The target is a polymerase beta nucleotidyltransferase domain-containing protein from Saganbacteria, possibly a single domain of it.

Target sequence: MEDIVNQLKAFFESETAISMAFLFGSAAAGREIEESDVDVAVWFHNDPSLDNVSALQGKLESLLHRNVDLIVLNSARPTIAWEAMRGKQLLIRDYRLYLRKLLDFSLEAEDFRNFLFEMWAMRRKLRGEFA

Starting binder: SEEEEDEDELLTKLVAARLAAGFTDDPDEAFDDLKKFIKTIKNEKKRKRNLKLYEEYKKEAEQ

Modelled complex:
């Protein structure tokens, strides 16, 4: 795990197209097994082309000699983006951007979780389940 | 306009409040990131105000 983190940090230092990058999932939590995909999330400074994304994924897989599941934060759904941004920080070039997105994604993900909680609470009330 | 002029202070308040409420697993790292952002604020008076807000929320979060 630390070797992967150090390799990724070194790799992203020179990737000027990337504003921020994170390692998340089982690899970030220290639960990795050799067959696990490596979950990496990035925010491209400019909205990427499909070729840009494909090229980055290929570079990462060549670097690590493992399958990489690459999440593009620029277009990711809030719940997966929120999970990724709570992972291991590989690169942050712009802390204003990072904090804005951290706040935005966490609020959007929290709104969904609160909706589910309210639905579960209503179900208990309708079933007559009180303390 | 004038309310938009304080976007940095609003960002500091919102991030700090969520961190103080314990919404992250690593509050020390998150507060460090917030401090790094505040250090990039060019206007000295605004930077000092944001640092004061940061310290107030961090103290509350630390017990």
């Amino acid at each position: 795990m630390e070797d992967i983190v150090n390799q990724l940090k070194a790799f992203f230092e020179s990737e000027t197209a990337i504003s921020m990058a994170f390692l998340f999932g089982s690899a970030a939590a220290g639960r990795e097994i050799e067959e696990s995909d490596v979950d990496v999330a990035v925010w491209f400074h400019n909205d990427p082309s499909l070729d840009n994304v494909s090229a980055l994924q290929g570079k990462l897989e060549s670097l690590l000699h493992r399958n990489v599941d690459l999440i593009v934060l620029n277009s990711a759904r809030p719940t997966i983006a929120w999970e990724a941004m709570r992972g291991k920080q590989l690169l942050i070039r712009d802390y204003r951007l990072y904090l804005r997105k951290l706040l935005d994604f966490s609020l959007e993900a929290e709104d969904f979780r609160n909706f589910l909680f309210e639905m579960w609470a209503m179900r208990r009330k309708l079933r007559g389940e009180f303390a | 306009s004038e309310e938009e002029e304080d976007e940095d202070e609003l960002l500091t308040k919102l991030v700090a409040a969520r961190l103080a409420a314990g919404f992250t697993d690593d509050p020390d790292e998150a507060f460090d990131d917030l401090k790094k952002f505040i250090k990039t604020i060019k206007n000295e008076k605004k930077r000092k105000r944001n640092l004061k807000l940061y310290e107030e929320y961090k103290k509350e979060a630390e017990q």

All structures and outcomes here are computed predictions, and none has been measured in an experiment.

## Step 1: positions 23, 36 and 37

F23Q+K36M+F37R is predicted to bind far worse than the starting design, with no reliable placement on the target. Originally, the binder's loop residue F23 rests against target W82 and S106. On binder helix 2, K36 hydrogen-bonds to target Y95, and F37 packs against target Y95, R96 and L99. Losing two aromatic rings may be costly, but the three effects cannot be separated.

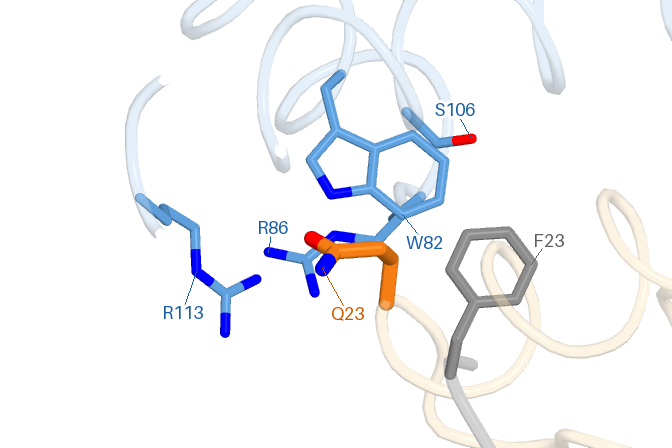
F23Q overlaid on the earlier pose near target W82, R86 and S106, with the old side chain gray, the new one orange and target residues blue. Here and below, any dashes link polar atoms that lie close in one sampled model; the description keeps to bonds found in a majority of the models.

## Step 2: positions 18, 33 and 34

With R18M+D33M+L34F, computed binding drops sharply and no dependable pose emerges. R18, on binder helix 1, lies against target L103 and L107, hydrogen-bonds to S106 and forms a salt bridge with E110. On helix 2, binder D33 hydrogen-bonds to target Q89 and Y98, and binder L34 touches target L99. The methionines give up those polar groups and phenylalanine adds bulk; any of these could matter.

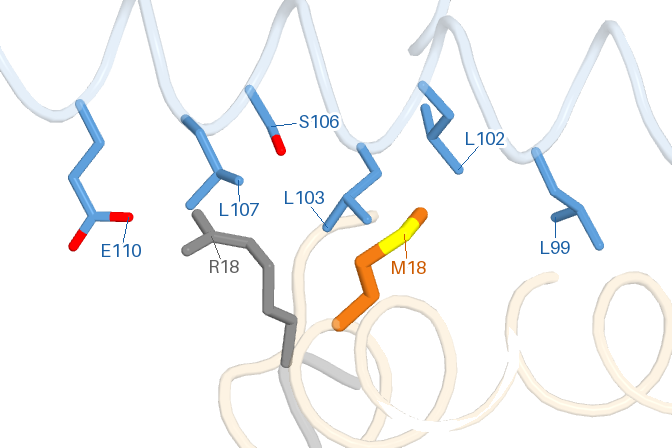
R18M overlaid on the earlier pose near target L103, S106, L107 and E110.

## Step 3: position 18

R18S alone scores far below the starting design, and its placement is uncertain. Arginine offers both a long aliphatic stem for the target's leucines and a charged tip for its E110. Serine has neither, suggesting that this site needs reach, charge or both.

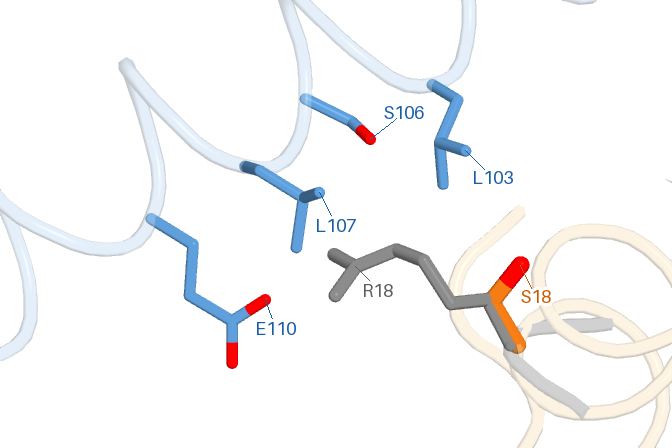
R18S overlaid on the earlier pose near target L103, S106, L107 and E110.

## Step 4: positions 33 and 37

D33N+F37I is predicted to weaken binding greatly, leaving no credible pose. Asparagine keeps the size of binder D33 without its charge, while isoleucine replaces the flat ring against target Y95, R96 and L99 with a smaller, branched group. Either could be responsible.

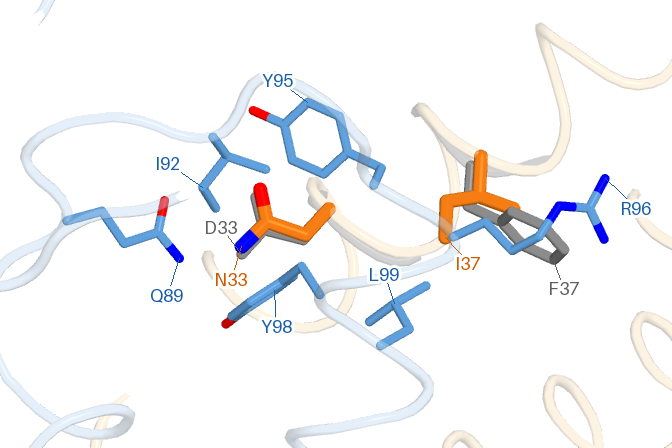
D33N+F37I overlaid on the earlier pose near target Q89, Y95, R96, Y98 and L99.

## Step 5: position 14

L14Y leaves computed binding about the same. Both side chains pack from binder helix 1 against target L103, so the larger ring appears to fit without adding anything. The starting design remains the current lead.

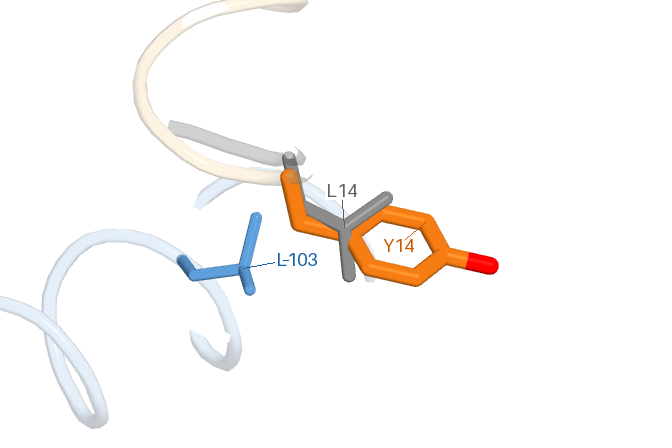
L14Y beside target L103.

## Step 6: position 37

F37L is predicted to bind far worse, and the model cannot settle on a pose. Leucine is also hydrophobic, so that property alone seems insufficient. The patch formed by target Y95, R96 and L99 probably favors phenylalanine's broad, flat face.

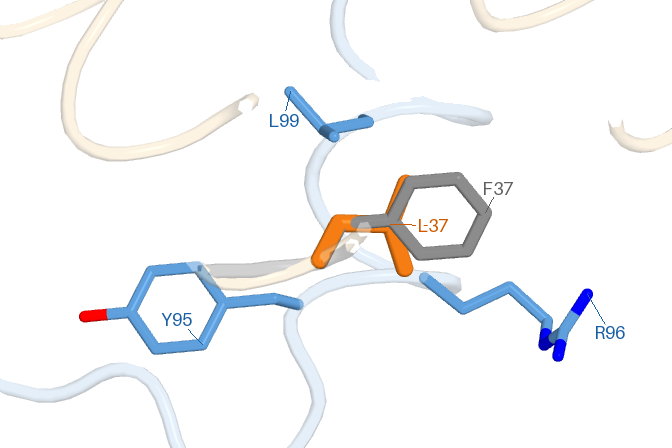
F37L overlaid on the earlier pose near target Y95, R96 and L99.

## Step 7: position 33

D33A is predicted to strengthen binding greatly and becomes the current lead. Alanine loses the hydrogen bonds to target Q89 and Y98 but still packs against Y95 and Y98. Elsewhere, binder T24 meets target R86, and binder E29 gains a salt bridge with target K88. Plausibly, shielding a carboxylate from water beside these tyrosines costs more than its hydrogen bonds repay.

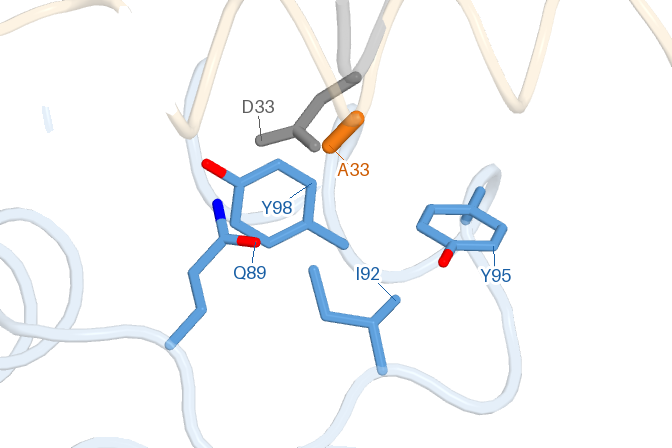
D33A among target Q89, I92, Y95 and Y98.

## Step 8: position 11

L11T scores far below the current lead. On binder helix 1, leucine reaches target L99 and R100, whereas the shorter, more polar threonine reaches only L99. The pose shifts, and target R86 exchanges its contact with binder T24 for a salt bridge with binder D25. That gain apparently cannot offset the poorer fit.

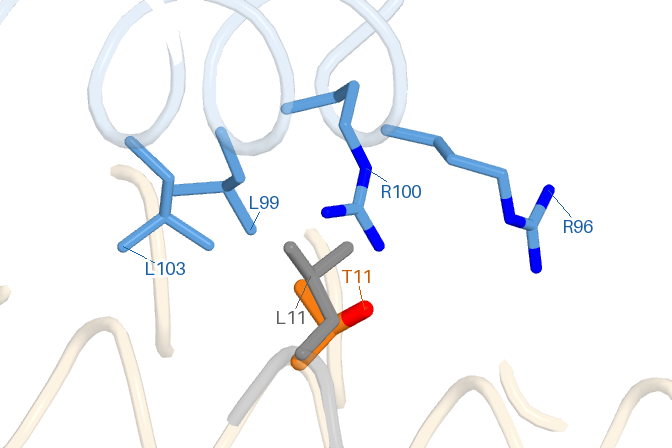
L11T near target R96, L99, R100 and L103.

## Step 9: positions 11, 14 and 29

Computed binding falls steeply with L11R+L14M+E29K, and the pose is unresolved. In the lead, binder E29 pairs with target K88 and makes backbone-involving hydrogen bonds with target Q89. Lysine would bring like charges together, while arginine at binder position 11 would add charge beside target L99 and R100. Neither these effects nor that of methionine near target L103 is isolated.

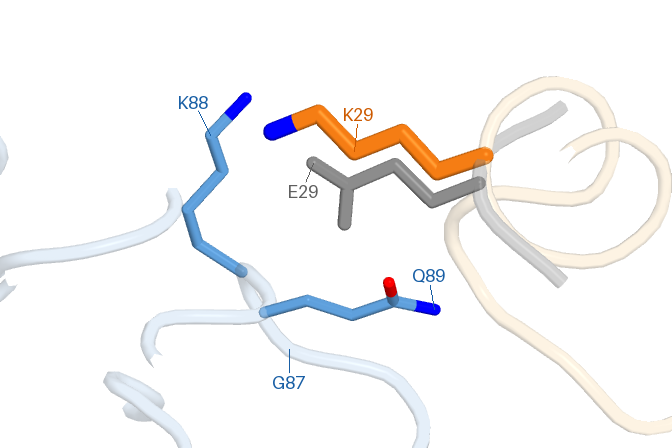
E29K overlaid on the earlier pose near target G87, K88 and Q89.

## Step 10: positions 12, 23 and 54

T12I+F23Y+Y54W is predicted to bind better, and all three substitutions enter the current lead. Binder F23 only grazes the target in the previous lead, but tyrosine packs against target E110 and hydrogen-bonds to it. Binder R18 also gains a hydrogen bond to the backbone of target S106. Binder positions 12 (helix 1) and 54 (helix 3) have no persistent target contact before or after. The new hydroxyl is a tempting explanation, though the other substitutions could act through the fold.

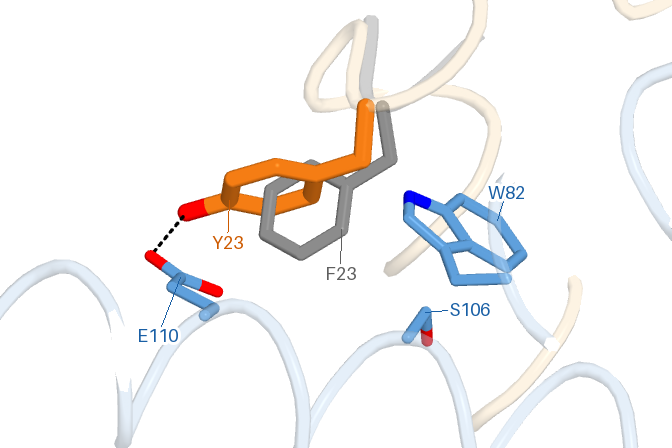
F23Y near target W82, S106 and E110.

## Step 11: positions 30 and 34

A30S+L34S is predicted to weaken binding. On binder helix 2, A30 has only glancing contacts, and serine adds a hydrogen bond to target Y98. Binder S34 still touches target L99, while binder E4 loses its packing against target R96. Giving up leucine's nonpolar surface may outweigh the added bond.

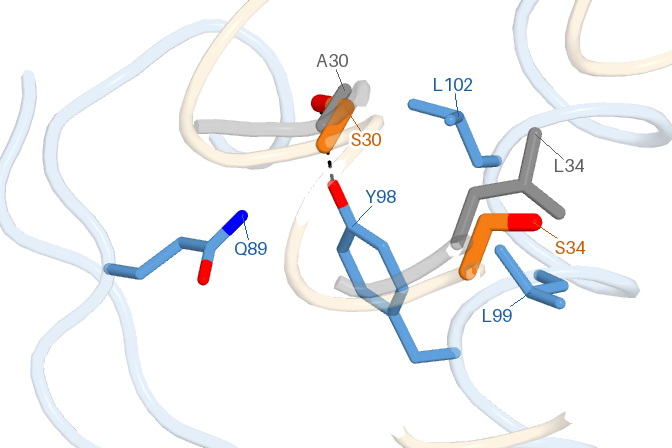
A30S+L34S near target Q89, Y98, L99 and L102.

## Step 12: position 11

L11I scores below the current lead. Isoleucine keeps the contacts with target L99 and R100 and adds L103, so the contacts do not explain the loss. Like threonine, it branches close to the backbone, which may suit this helical position less well.

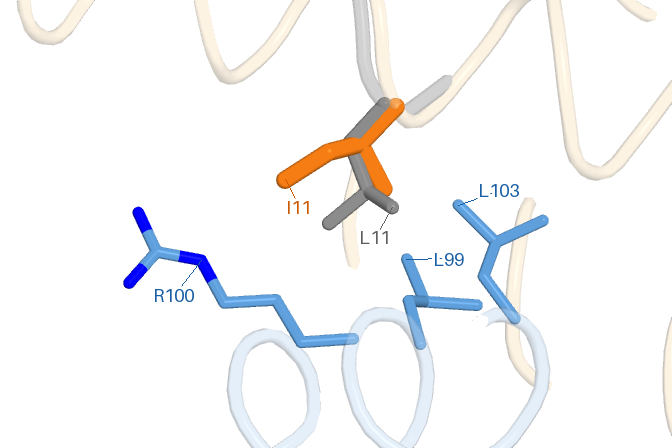
L11I near target L99, R100 and L103, with the old binder laid onto the new pose.

## Step 13: position 37

F37Y is predicted to bind far worse. The ring still meets target Y95, R96 and L99, but binder E4 loses its packing and salt bridge with R96. The added hydroxyl may disturb this corner. Together with F37L, this suggests a site selective for both shape and polarity.

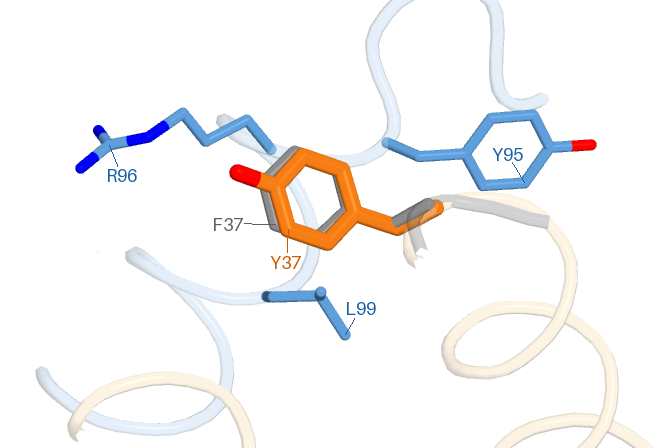
F37Y near target Y95, R96 and L99, with the old binder laid onto the new pose.

## Step 14: positions 11, 29 and 36

L11W+E29N+K36L sends computed binding far down, with no trustworthy pose. Tryptophan may crowd target L99 and R100, asparagine cannot form a salt bridge with target K88, and leucine replaces the lysine resting on target Y95. Their separate costs are unknown.

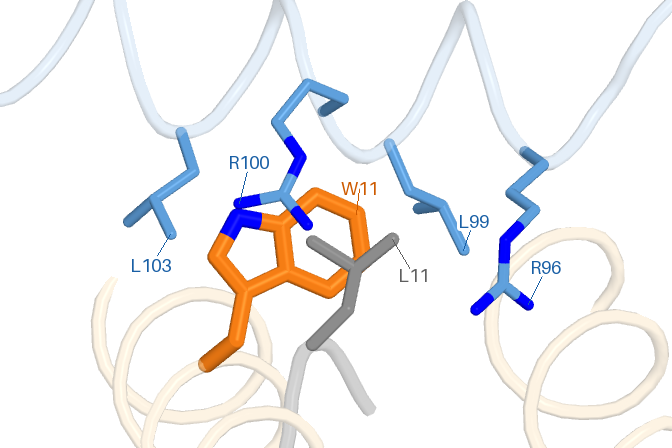
L11W near target R96, L99, R100 and L103.

## Step 15: positions 33 and 36

A33S+K36I is predicted to strengthen binding and becomes the current lead. Serine keeps the packing against target Y95 and Y98 and restores a hydrogen bond to Q89 without aspartate's charge. Isoleucine, like lysine, lies against target Y95, but is wholly nonpolar. Either or both may supply the gain.

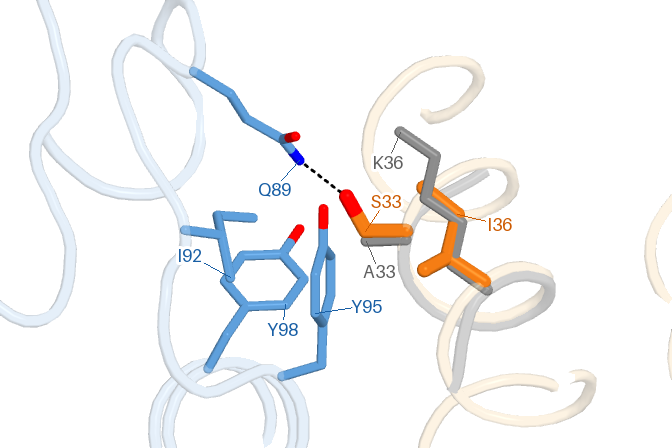
A33S+K36I among target Q89, I92, Y95 and Y98.

## Step 16: positions 4, 29 and 37

E4D+E29N+F37E scores far below the current lead and yields no convincing pose. It shortens the binder helix 1 residue paired with target R96, removes the charge facing target K88, and puts a carboxylate in place of the ring against target Y95 and L99. Earlier results make F37E a likely contributor.

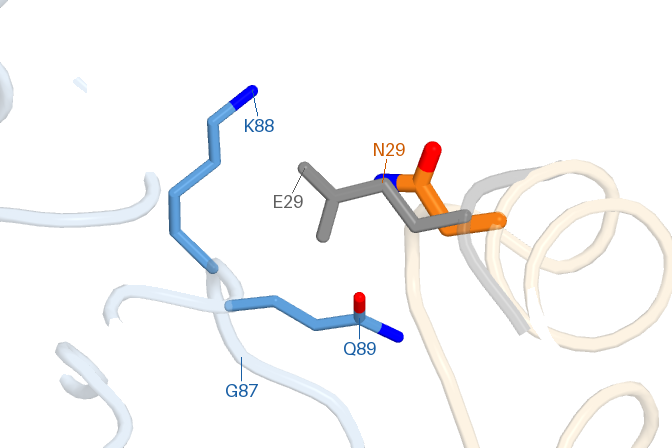
E29N overlaid on the earlier pose near target G87, K88 and Q89.

## Step 17: positions 14 and 37

L14V+F37A is predicted to bind far worse. Valine still touches target L103, and alanine keeps target Y95 and L99 but loses R96. Other contacts rearrange: binder Y23 meets target W82, for example, while binder R18 leaves target L103. Both side chains shrink, probably leaving the interface less well filled.

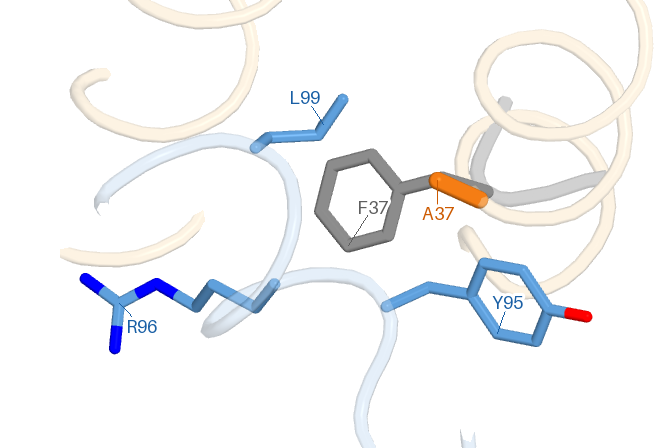
F37A near target Y95, R96 and L99.

## Step 18: positions 29 and 34

With E29R+L34M, computed binding goes far down and the placement is again unreliable. Arginine reverses the charge facing target K88, and methionine replaces the leucine against target L99. Repulsion is a reasonable inference, although binder E29 is never changed alone.

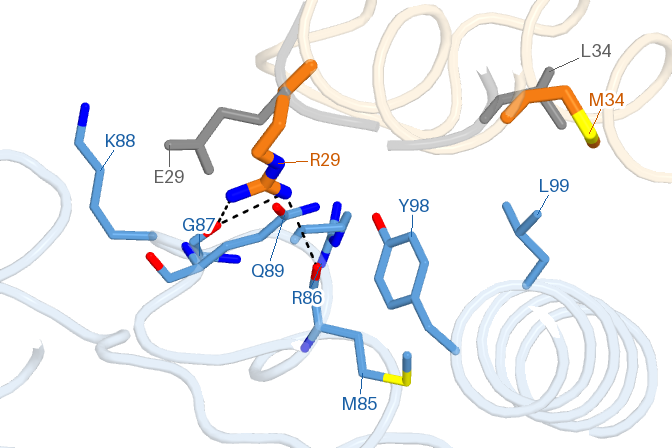
E29R+L34M near target K88, Q89, Y98 and L99.

## What the predictions favor

The best design is the lead from step 15. It carries T12I+F23Y+D33S+K36I+Y54W, has a confidently modelled interface, and is predicted to bind far better than the start.

Final binder: SEEEEDEDELLIKLVAARLAAGYTDDPDEAFDSLKIFIKTIKNEKKRKRNLKLWEEYKKEAEQ

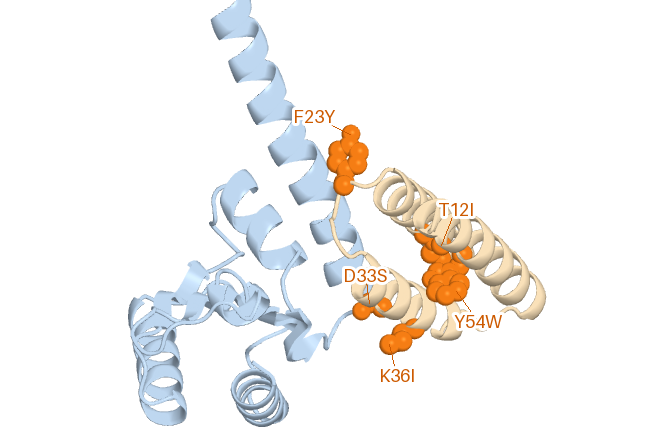
The final complex, with the target pale blue, the binder pale orange and side chains that differ from the start as orange spheres.

The predictions favor closely fitted nonpolar packing around target Y95, L99 and L103. Single substitutions support phenylalanine at binder position 37 and leucine at 11, where even similar side chains fare worse. Binder V15 and L34 complete the packing against target L99, while binder position 14 accepts leucine or tyrosine.

Polar contacts flank this patch. Binder position 18 favors arginine, reaching target S106 and E110. The best design also pairs binder E4 and D8 with target R96, and binder E29 with target K88, though these are not tested singly. Binder position 33 favors a small, uncharged residue against target Y95 and Y98. Tyrosine at binder position 23 and isoleucine at 36 are reasonable choices, supported only in combination with other substitutions.

In these models, the things to avoid are replacing binder F37 or L11, shortening R18, keeping aspartate at 33 and, less certainly, putting a positive charge at 29. An added hydrogen bond or contact does not by itself ensure better predicted binding.